# Fitting a nanobody to aspartate 1-decarboxylase

How do you grip a surface where prolines, alanines and other nonpolar residues lie right beside arginines and glutamates? Covering nonpolar atoms generally pays, while taking a charge out of water is costly unless it finds a partner. That is the problem at this site on bacterial aspartate 1-decarboxylase, and our binder is a nanobody.

Here is the target: MLRTLLKAKLRGGRLTGTELHYEGSIAIDRRLMEAADILAGEQVHVLNLSNGSRLITYAIPAPAASGALALRGAAARLGQTGDEVILLTYAQVDDLEARSFRSRVVHLGKHNRLAGKTPKRKA

Here is the starting nanobody: EVQLQASGGGLVQAGGSLRLSCAASRSISSLIYMGWYRQAPGKQRELVASIDNSGFKIYPDSVKGRFAISRDNAENTVYLQMNSLKPEDTAVYYCNTLTRRGRDFWGQGTQVTVSS

Predicted complex (target, then binder):
């Protein structure tokens, strides 16, 4: 049996733009995608803390160190620049592995830069 | 494979303008984005501008309002118009692209020098 478990969470992000005339997606700074192990085309859930919406889209890479988090296409209707968002990805995990499966939480600071991680930090 | 040819660098006085060009060996409409990075001596390479297939543009605050990126799909070329240049804009400028298959390609650098 496969379980759908949280794989990655990007916290503390702010939308940097919206663009209606492109296919629905979210453009994400490649550094953030690498830190969260998010592949191009991977399904992404976007929780918008500013307006309460939740949408499902897919990741498109933006230039490394750009700080980009930009909604495109129909998704652009569900946010605006400056909105605080949480990005989530999920994995299908076998039942036996699910008990030891651990999600990755990536914290973002100003300009959507990766925030430092303290070794041995507990939840 | 993508070959990128950057040109348009040179020496200019502070307050002046330059226009960089980056010609691609294939249709730029097939690329996820094209952009410019720069690297000054002793500093890390930094993004200067990018434009993607939808025309979405990204600029860091250090150049916003002074630099403008554009593209010409017919000529497979991306341009960087640099206005109000400052000595701190002095760097080697590199053109970069990401293909739909997720591969990076880089052009040769072009030197931009802004004298005070």
């Amino acid at each position: 049996m496969l379980r759908t478990l949280l794989k990655a969470k990007l916290r503390g992000g702010r939308l940097t733009g919206t663009e209606l005339h492109y296919e629905g997606s979210i453009a994400i700074d490649r550094r953030l995608m690498e830190a969260a192990d998010i592949l191009a085309g991977e399904q992404v859930h976007v929780l918008n803390l500013s307006n309460g919406s939740r949408l499902i889209t897919y990741a498109i890479p933006a230039p490394a160190a750009s700080g980009a988090l930009a909604l495109r296409g129909a998704a652009a209707r569900l946010g605006q620049t400056g909105d605080e968002v949480i990005l989530l990805t999920y994995a299908q995990v076998d039942d036996l592995e699910a008990r030891s499966f651990r999600s990755r939480v990536v914290h973002l600071g100003k300009h959507n830069r990766l925030a430092g991680k303290t070794p041995k930090r507990k939840a | 494979e993508v070959q990128l040819q950057a040109s348009g660098g040179g020496l200019v006085q502070a307050g002046g303008s330059l226009r960089l060009s980056c010609a691609a060996s294939r249709s730029i409409s097939s690329l996820i984005y094209m952009g410019w990075y720069r690297q000054a001596p002793g500093k890390q390479r930094e993004l200067v501008a990018s434009i993607d297939n939808s025309g979405f543009k990204i600029y860091p605050d250090s150049v916003k309002g002074r630099f403008a990126i554009s593209r010409d799909n017919a000529e497979n070329t991306v341009y960087l118009q640099m206005n109000s240049l400052k000595p701190e804009d002095t760097a080697v400028y590199y053109c970069n692209t990401l293909t739909r298959r997720g591969r990076d390609f880089w052009g040769q650098g072009t030197q931009v020098t802004v004298s005070s």

Numbering runs sequentially along each chain, without any antibody scheme. Nothing here is measured: the structures are predicted, and each effect on binding is a computed judgment of the modelled interface. Every mutant is built on, and compared with, the best design so far, which we call the reference.

## 1. Ile32Tyr and Ser54Trp

We begin with Ile32 in CDR1, which touches target Pro61, and Ser54 in CDR2, which touches target Tyr22. Making both aromatic is predicted to be beneficial.

Tyr32 keeps the target's Pro61 and adds its Ala40 and Ile60. Trp54 lies against target Tyr22 and Ile60, with a hydrogen bond from its own backbone to Tyr22. Broader nonpolar coverage probably helps, though we cannot divide the credit. Both changes enter the reference.

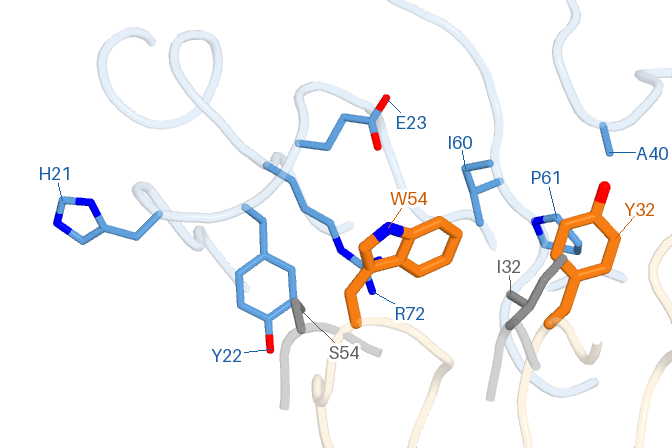
Ser54Trp and Ile32Tyr near target Tyr22, Ala40, Ile60 and Pro61, with old side chains gray, new ones orange and target residues blue. In every panel, a dashed line is a polar contact in that particular model; the description keeps to bonds found in a majority of the models.

## 2. Tyr33Leu and Asp104Gly

Tyr33 in CDR1 covers target Pro61, Ala62 and Pro63, while Asp104 in CDR3 forms a salt bridge with target Arg30. The result is a large predicted loss.

The nanobody can no longer be placed reliably, so we have no new contacts to read. Removing the ring, the charge or both may be responsible.

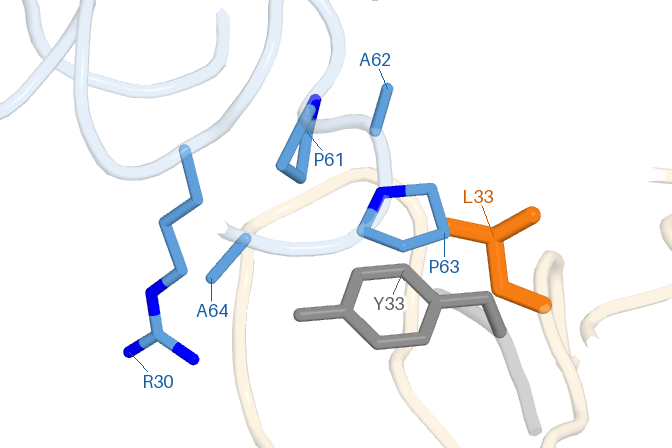
Tyr33Leu beside target Pro61, Ala62 and Pro63.

## 3. Tyr33Glu and Asp52Tyr

Now the ring over target Pro61 to Pro63 becomes an acid, and Asp52, the CDR2 partner of target Arg72, becomes aromatic. This is computed to be strongly unfavorable.

No dependable binding geometry emerges. Plausibly, a carboxylate suits the prolines poorly, and tyrosine cannot replace the salt bridge to the arginine.

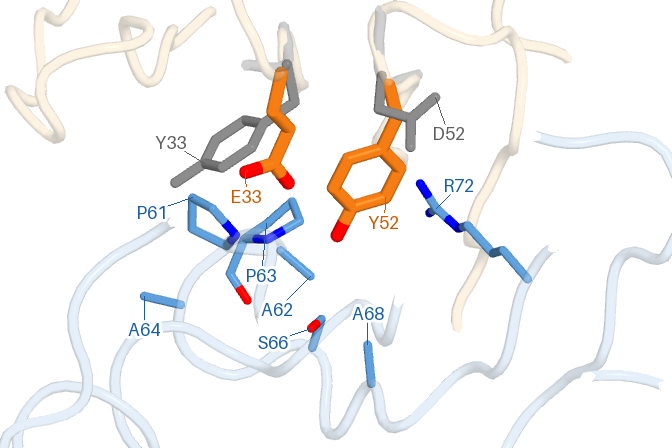
Tyr33Glu and Asp52Tyr, laid onto the reference pose, near target Pro61, Pro63 and Arg72.

## 4. Tyr32Glu and Asp104Glu

Tyr32 rests against target Ala40, Ile60 and Pro61, and Asp104 pairs with target Arg30. Glutamate at both positions is expected to reduce affinity.

Glu104 keeps the salt bridge, but Glu32 only grazes target Ile60 and Pro61, and binder Tyr33 loses that proline. Thinner nonpolar contact looks the likelier cause.

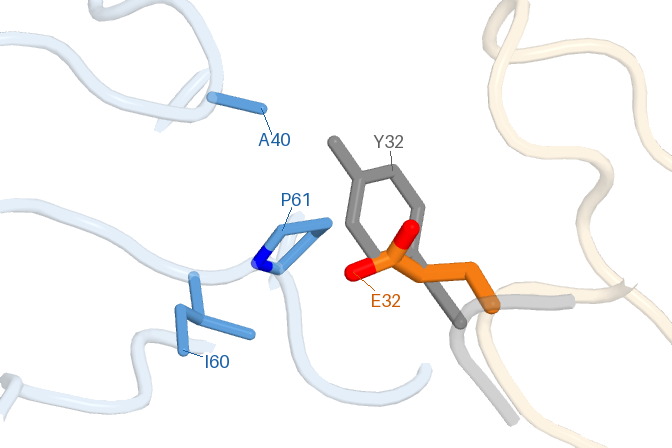
Tyr32Glu with target Ala40, Ile60 and Pro61.

## 5. Ile58Tyr and Gly102Glu

Ile58 in CDR2 touches target Ser66, and Gly102 in CDR3 just brushes target Arg30. This mutant outperforms the reference in silico.

Tyr58 lies against target Ala62, Pro63 and Ala68 and hydrogen-bonds to Arg72. Glu102 contacts target Leu39 and Ala40, hydrogen-bonds to the Ala40 backbone, and uses its own backbone to bond with Arg30. Pairing nonpolar contact with hydrogen bonds seems to outweigh the apparent costs: binder Phe56 leaves target Arg72, and binder Asp104 now sits near the like charge of target Glu34. We carry both changes forward, alongside Tyr32 and Trp54.

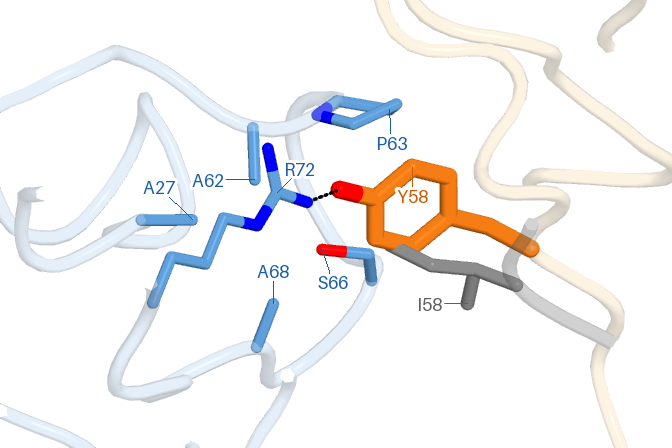
Ile58Tyr among target Ala62, Pro63, Ser66, Ala68 and Arg72.

## 6. Tyr58Arg and Leu98Asp

Tyr58 spans the target's Pro63 loop and Arg72, while Leu98 in CDR3 leans on target Arg30 and Pro61. Charging both positions is predicted to be strongly deleterious.

Arg58 turns to target Ser66 and bonds with its backbone. Asp98 gains a salt bridge to target Arg30, but binder Glu102 loses target Ala40, and binder Trp54 loses the hydrogen bond it makes to target Glu23 in the reference. The new ion pair apparently cannot repay these losses.

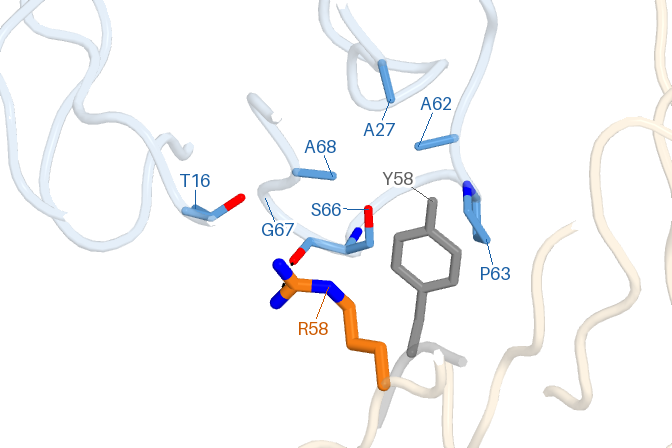
Tyr58Arg near target Pro63, Ser66 and Ala68.

## 7. Leu98Ala and Glu102Tyr

Within CDR3, Leu98 meets target Arg30 and Pro61, and Glu102 holds target Arg30, Leu39 and Ala40. The mutant underperforms by a wide margin in silico.

Ala98 makes no lasting contact, Tyr102 merely skims the surface, and binder Tyr58 loses target Ala62, Pro63 and Ala68. This suggests that CDR3 helps seat CDR2.

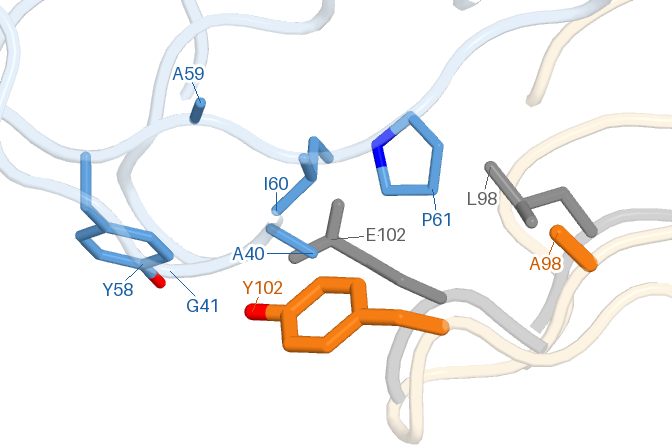
Glu102Tyr and Leu98Ala near target Ala40, Ile60 and Pro61, with the reference binder laid onto the new pose.

## 8. Tyr33His and Phe56His

What about histidine for both Tyr33, over target Pro61 to Pro63, and Phe56 in CDR2, against target Glu19? Affinity is expected to fall sharply.

The modelled complex is too uncertain to interpret. Perhaps the smaller, more polar rings cover these surfaces less well.

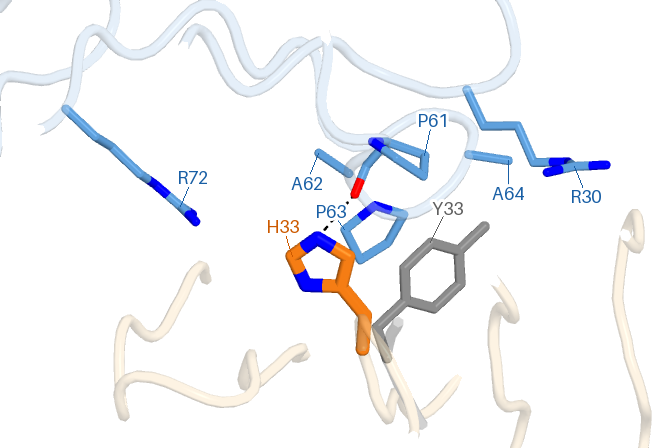
Tyr33His alongside target Pro61, Ala62 and Pro63.

## 9. Leu98Ile and Glu102Arg

Here Leu98, against target Arg30 and Pro61, becomes its isomer, and Glu102, bonded to the target's Ala40 backbone, reverses charge. We get a large predicted loss.

Ile98 retains only target Arg30, and Arg102 only target Ala40, without the hydrogen bonds. Binder Tyr33 gains a bond to target Arg30, but binder Tyr58 loses target Ala62 and Pro63. Both the altered branching and the missing carboxylate could matter.

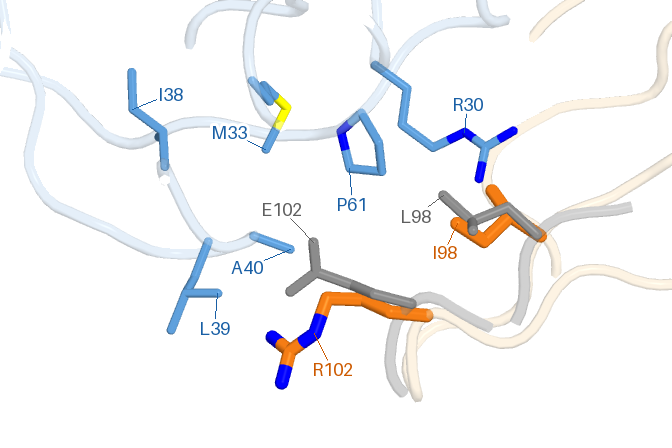
Glu102Arg and Leu98Ile with target Arg30, Leu39, Ala40 and Pro61.

## 10. Tyr32Leu and Leu98Asn

Both original residues touch target Pro61, with Tyr32 also reaching the target's Ala40 and Leu98 its Arg30. The pair of changes is computed to be highly unfavorable.

We get no trustworthy placement. One reading is that a smaller side chain and a polar amide together leave the proline poorly enclosed.

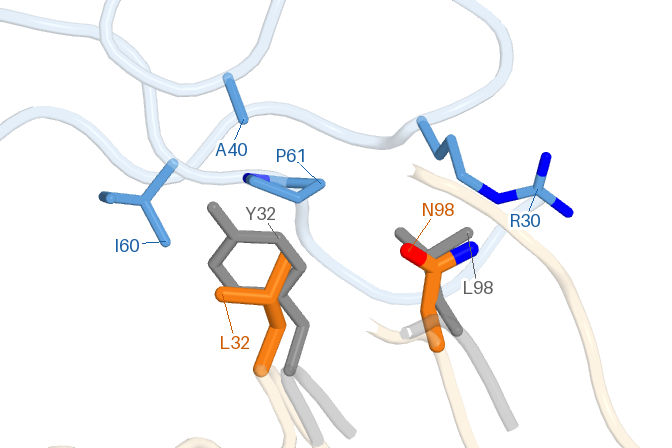
Tyr32Leu and Leu98Asn around target Arg30, Ala40 and Pro61.

## 11. Tyr33Trp and Leu98Gln

This time the ring over target Pro61 to Pro63 grows, and the leucine beside target Arg30 and Pro61 turns polar. The prediction is strongly deleterious.

The nanobody's position is again unresolved. Tryptophan may fit poorly, but glutamine alone could account for the result.

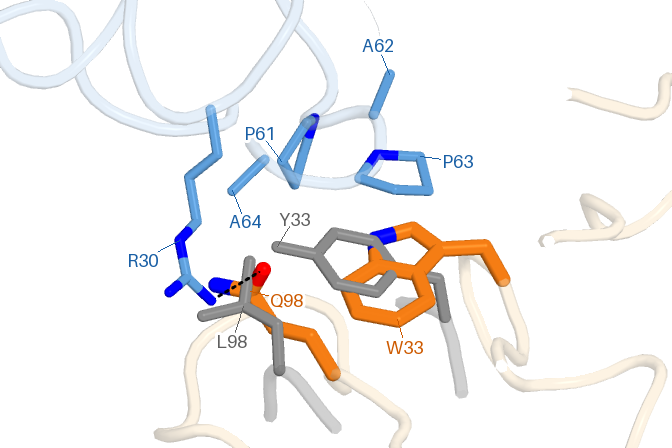
Tyr33Trp and Leu98Gln near target Arg30, Pro61 and Pro63.

## 12. Phe56Tyr and Tyr58Phe

In effect, a hydroxyl moves within CDR2. Phe56, against target Glu19, gains it, and Tyr58, bonded to target Arg72, gives it up. This is expected to reduce affinity greatly.

Tyr56 makes only glancing contacts. Phe58 settles on target Ser66, as the original isoleucine did, and binder Glu102 loses target Leu39 and its bond to Arg30. The Tyr58 hydroxyl may hold its ring in place, although the change at 56 clouds that inference.

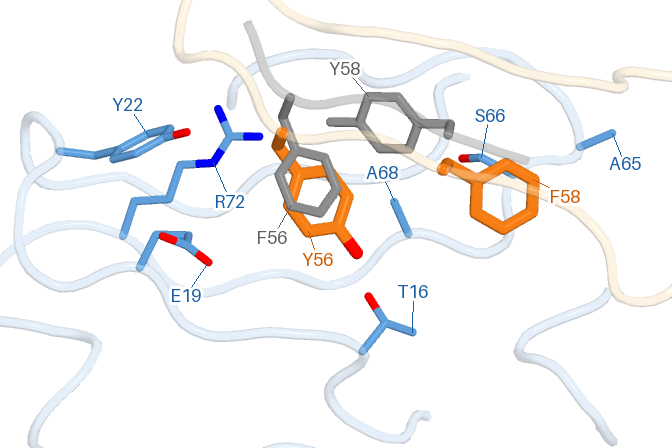
Tyr58Phe and Phe56Tyr with target Glu19, Ser66 and Arg72.

## 13. Tyr32Asp and Ser50Val

Tyr32 contacts target Ala40 and Pro61, and Ser50 in CDR2 contacts target Pro63. In silico, this mutant falls far below the reference.

The nanobody shifts. Val50 still touches the proline, while Asp32 finds a hydrogen bond to target Tyr22 and a salt bridge to target Arg72. Binder Asp52 loses that arginine, and framework Tyr37 loses its bond to the target's Ala64 backbone. The new acid may draw the binder into a poorer arrangement.

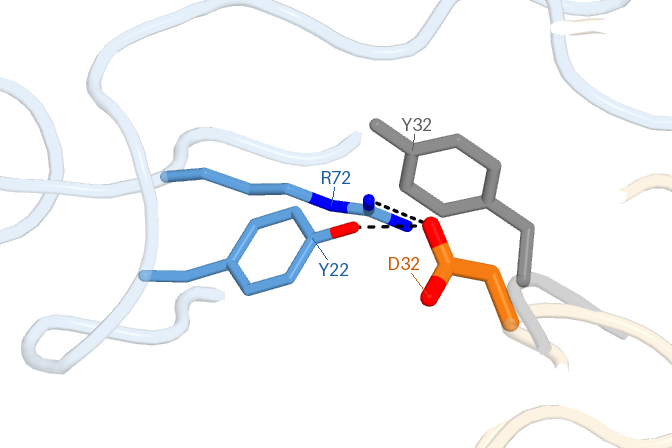
Tyr32Asp with target Tyr22 and Arg72, the reference binder laid onto the new pose.

## 14. Tyr33Ile and Asp104Leu

Aliphatic side chains now replace Tyr33, on target Pro61 to Pro63, and Asp104, which pairs with target Arg30 close to target Glu34. The predicted loss is large.

No reliable complex is found. Any relief from repulsion is presumably outweighed by losing the ring, the salt bridge or both.

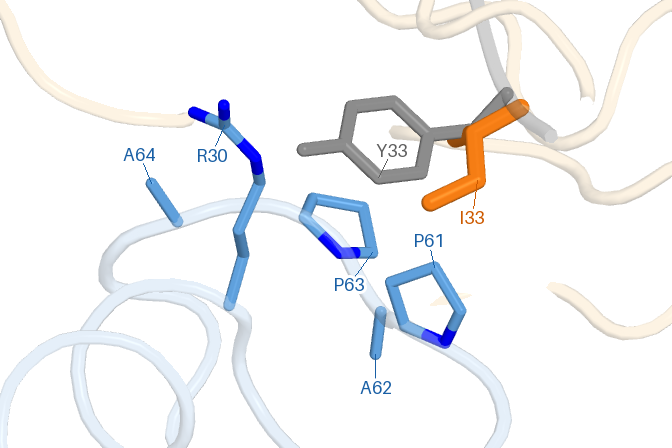
Tyr33Ile next to target Pro61, Ala62 and Pro63.

## 15. Tyr33Gly and Tyr58Glu

These tyrosines share target Ala62 and Pro63, and Tyr58 also bonds to target Arg72. Replacing them is computed to be very unfavorable.

You might imagine Glu58 pairing with the arginine, but the placement is too doubtful to tell. Stripping both rings from the same target loop probably removes too much nonpolar contact.

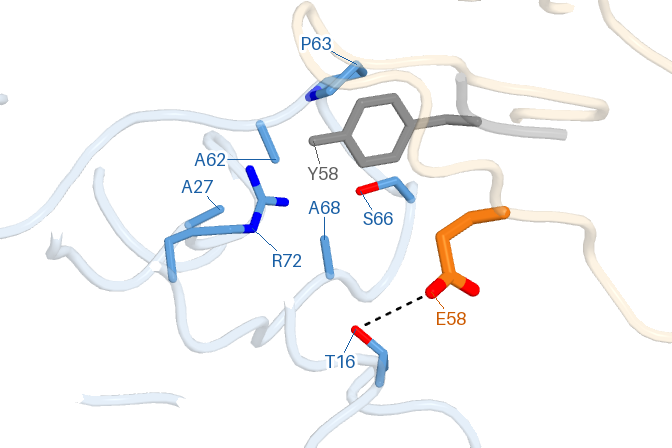
Tyr58Glu near target Ala62, Pro63 and Arg72.

## 16. Phe56Gly and Leu98Pro

Phe56 lies against target Glu19, and Leu98 against target Arg30 and Pro61. The changes are predicted to be severely deleterious.

Gly56 has no persistent contact, and Pro98 hardly reaches target Arg30. Binder Tyr58 also loses target Ala62 and Pro63. Besides removing surface, glycine and proline alter backbone preferences, which might explain why the disturbance spreads.

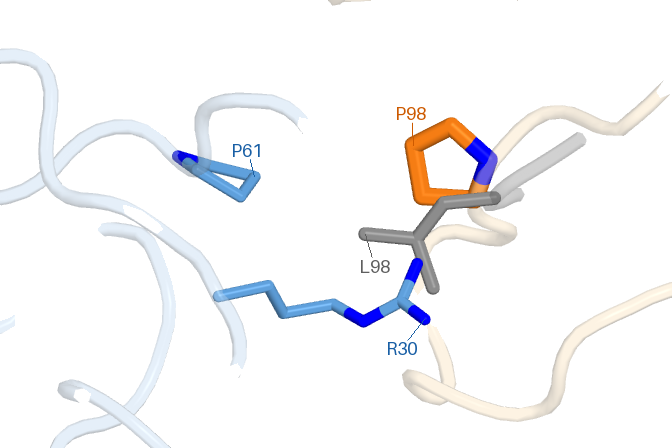
Leu98Pro with target Arg30 and Pro61.

## 17. Phe56Met and Tyr58Glu

Glutamate again replaces the tyrosine between the target's Pro63 loop and Arg72, now with methionine replacing the ring on target Glu19. Expected affinity drops steeply.

Met56 only brushes target Ala70 and Arg72. Glu58 grazes target Thr16 and Ala68 and forms no salt bridge. These flexible chains seem unable to fill in for the rings, even with an opposite charge nearby.

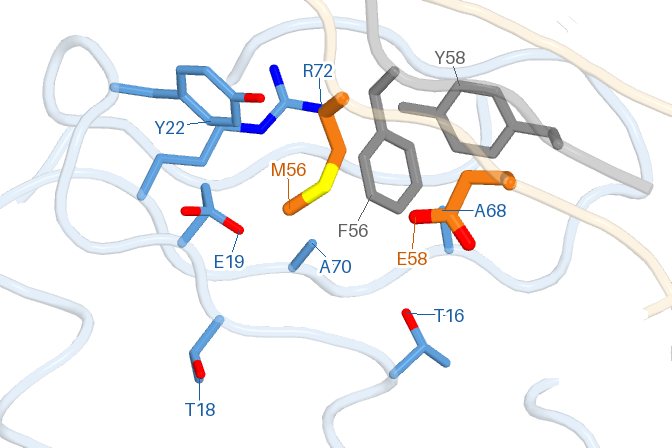
Tyr58Glu and Phe56Met among target Thr16, Glu19, Ala68, Ala70 and Arg72.

## 18. Trp54Lys and Glu102Tyr

Trp54 covers target Tyr22 and Ile60 and bonds to Glu23, while binder Glu102 engages target Arg30, Leu39 and Ala40. The mutant underperforms heavily in silico.

Lys54 forms a salt bridge with target Glu23 but gives up Ile60. Tyr102 touches target Ala40 and Pro61 and keeps the bond to Arg30, yet loses Leu39 and the bond to Ala40. Once more, an added ion pair appears insufficient to offset a poorer fit.

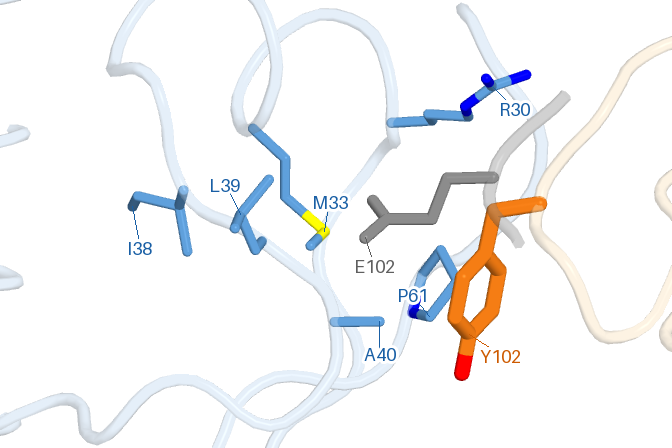
Glu102Tyr beside target Arg30, Leu39, Ala40 and Pro61.

## 19. Tyr58Val and Asp104Glu

Tyr58, on target Ala62, Pro63, Ala68 and Arg72, shrinks, while the acid paired with target Arg30 lengthens. The outcome is a large predicted loss.

Glu104 preserves the salt bridge, whereas Val58 scarcely reaches target Ser66. Binder Glu102 also loses target Leu39 and its bond to Arg30. The missing tyrosine is the likelier cause, though the longer acid may disturb CDR3.

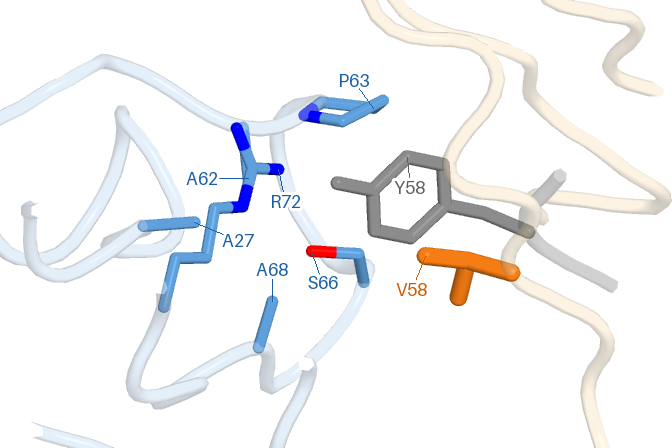
Tyr58Val near target Pro63, Ser66, Ala68 and Arg72.

## What this target wants from a binder

The best design is mutant 5, carrying Ile32Tyr, Ser54Trp, Ile58Tyr and Gly102Glu. It far outperforms the starting nanobody in silico, and its interface is predicted with confidence.

Here is its sequence: EVQLQASGGGLVQAGGSLRLSCAASRSISSLYYMGWYRQAPGKQRELVASIDNWGFKYYPDSVKGRFAISRDNAENTVYLQMNSLKPEDTAVYYCNTLTRRERDFWGQGTQVTVSS

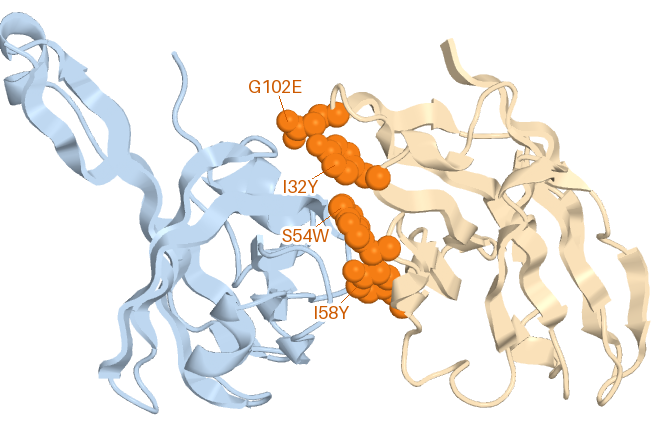
The whole final complex, with the target pale blue, the binder pale orange and side chains that differ from the start as orange spheres.

Because the changes come in pairs, preferences at single positions remain inferences. The predictions favor surrounding target Pro61 to Pro63 with binder tyrosines at 32, 33 and 58 and leucine at 98, with Tyr58 also hydrogen-bonding to target Arg72. Nearby, they favor tryptophan at 54 against target Tyr22, Glu23 and Ile60, and keeping phenylalanine at 56 against target Glu19.

Around that center, the favored design has well-placed polar groups: binder Asp52 and Asp104 pair with target Arg72 and Arg30, while binder Glu102 and Tyr37 bond to the target backbone at Ala40 and Ala64, respectively.

The predictions argue against shrinking or charging the central side chains, and every mutant that replaces binder Tyr33 lacks a reliable placement. Even close substitutes, such as phenylalanine at 58 or isoleucine at 98, appear only in mutants with large predicted losses. Above all, the predictions favor keeping the fitted rings and their hydrogen bonds over trading them for a new salt bridge.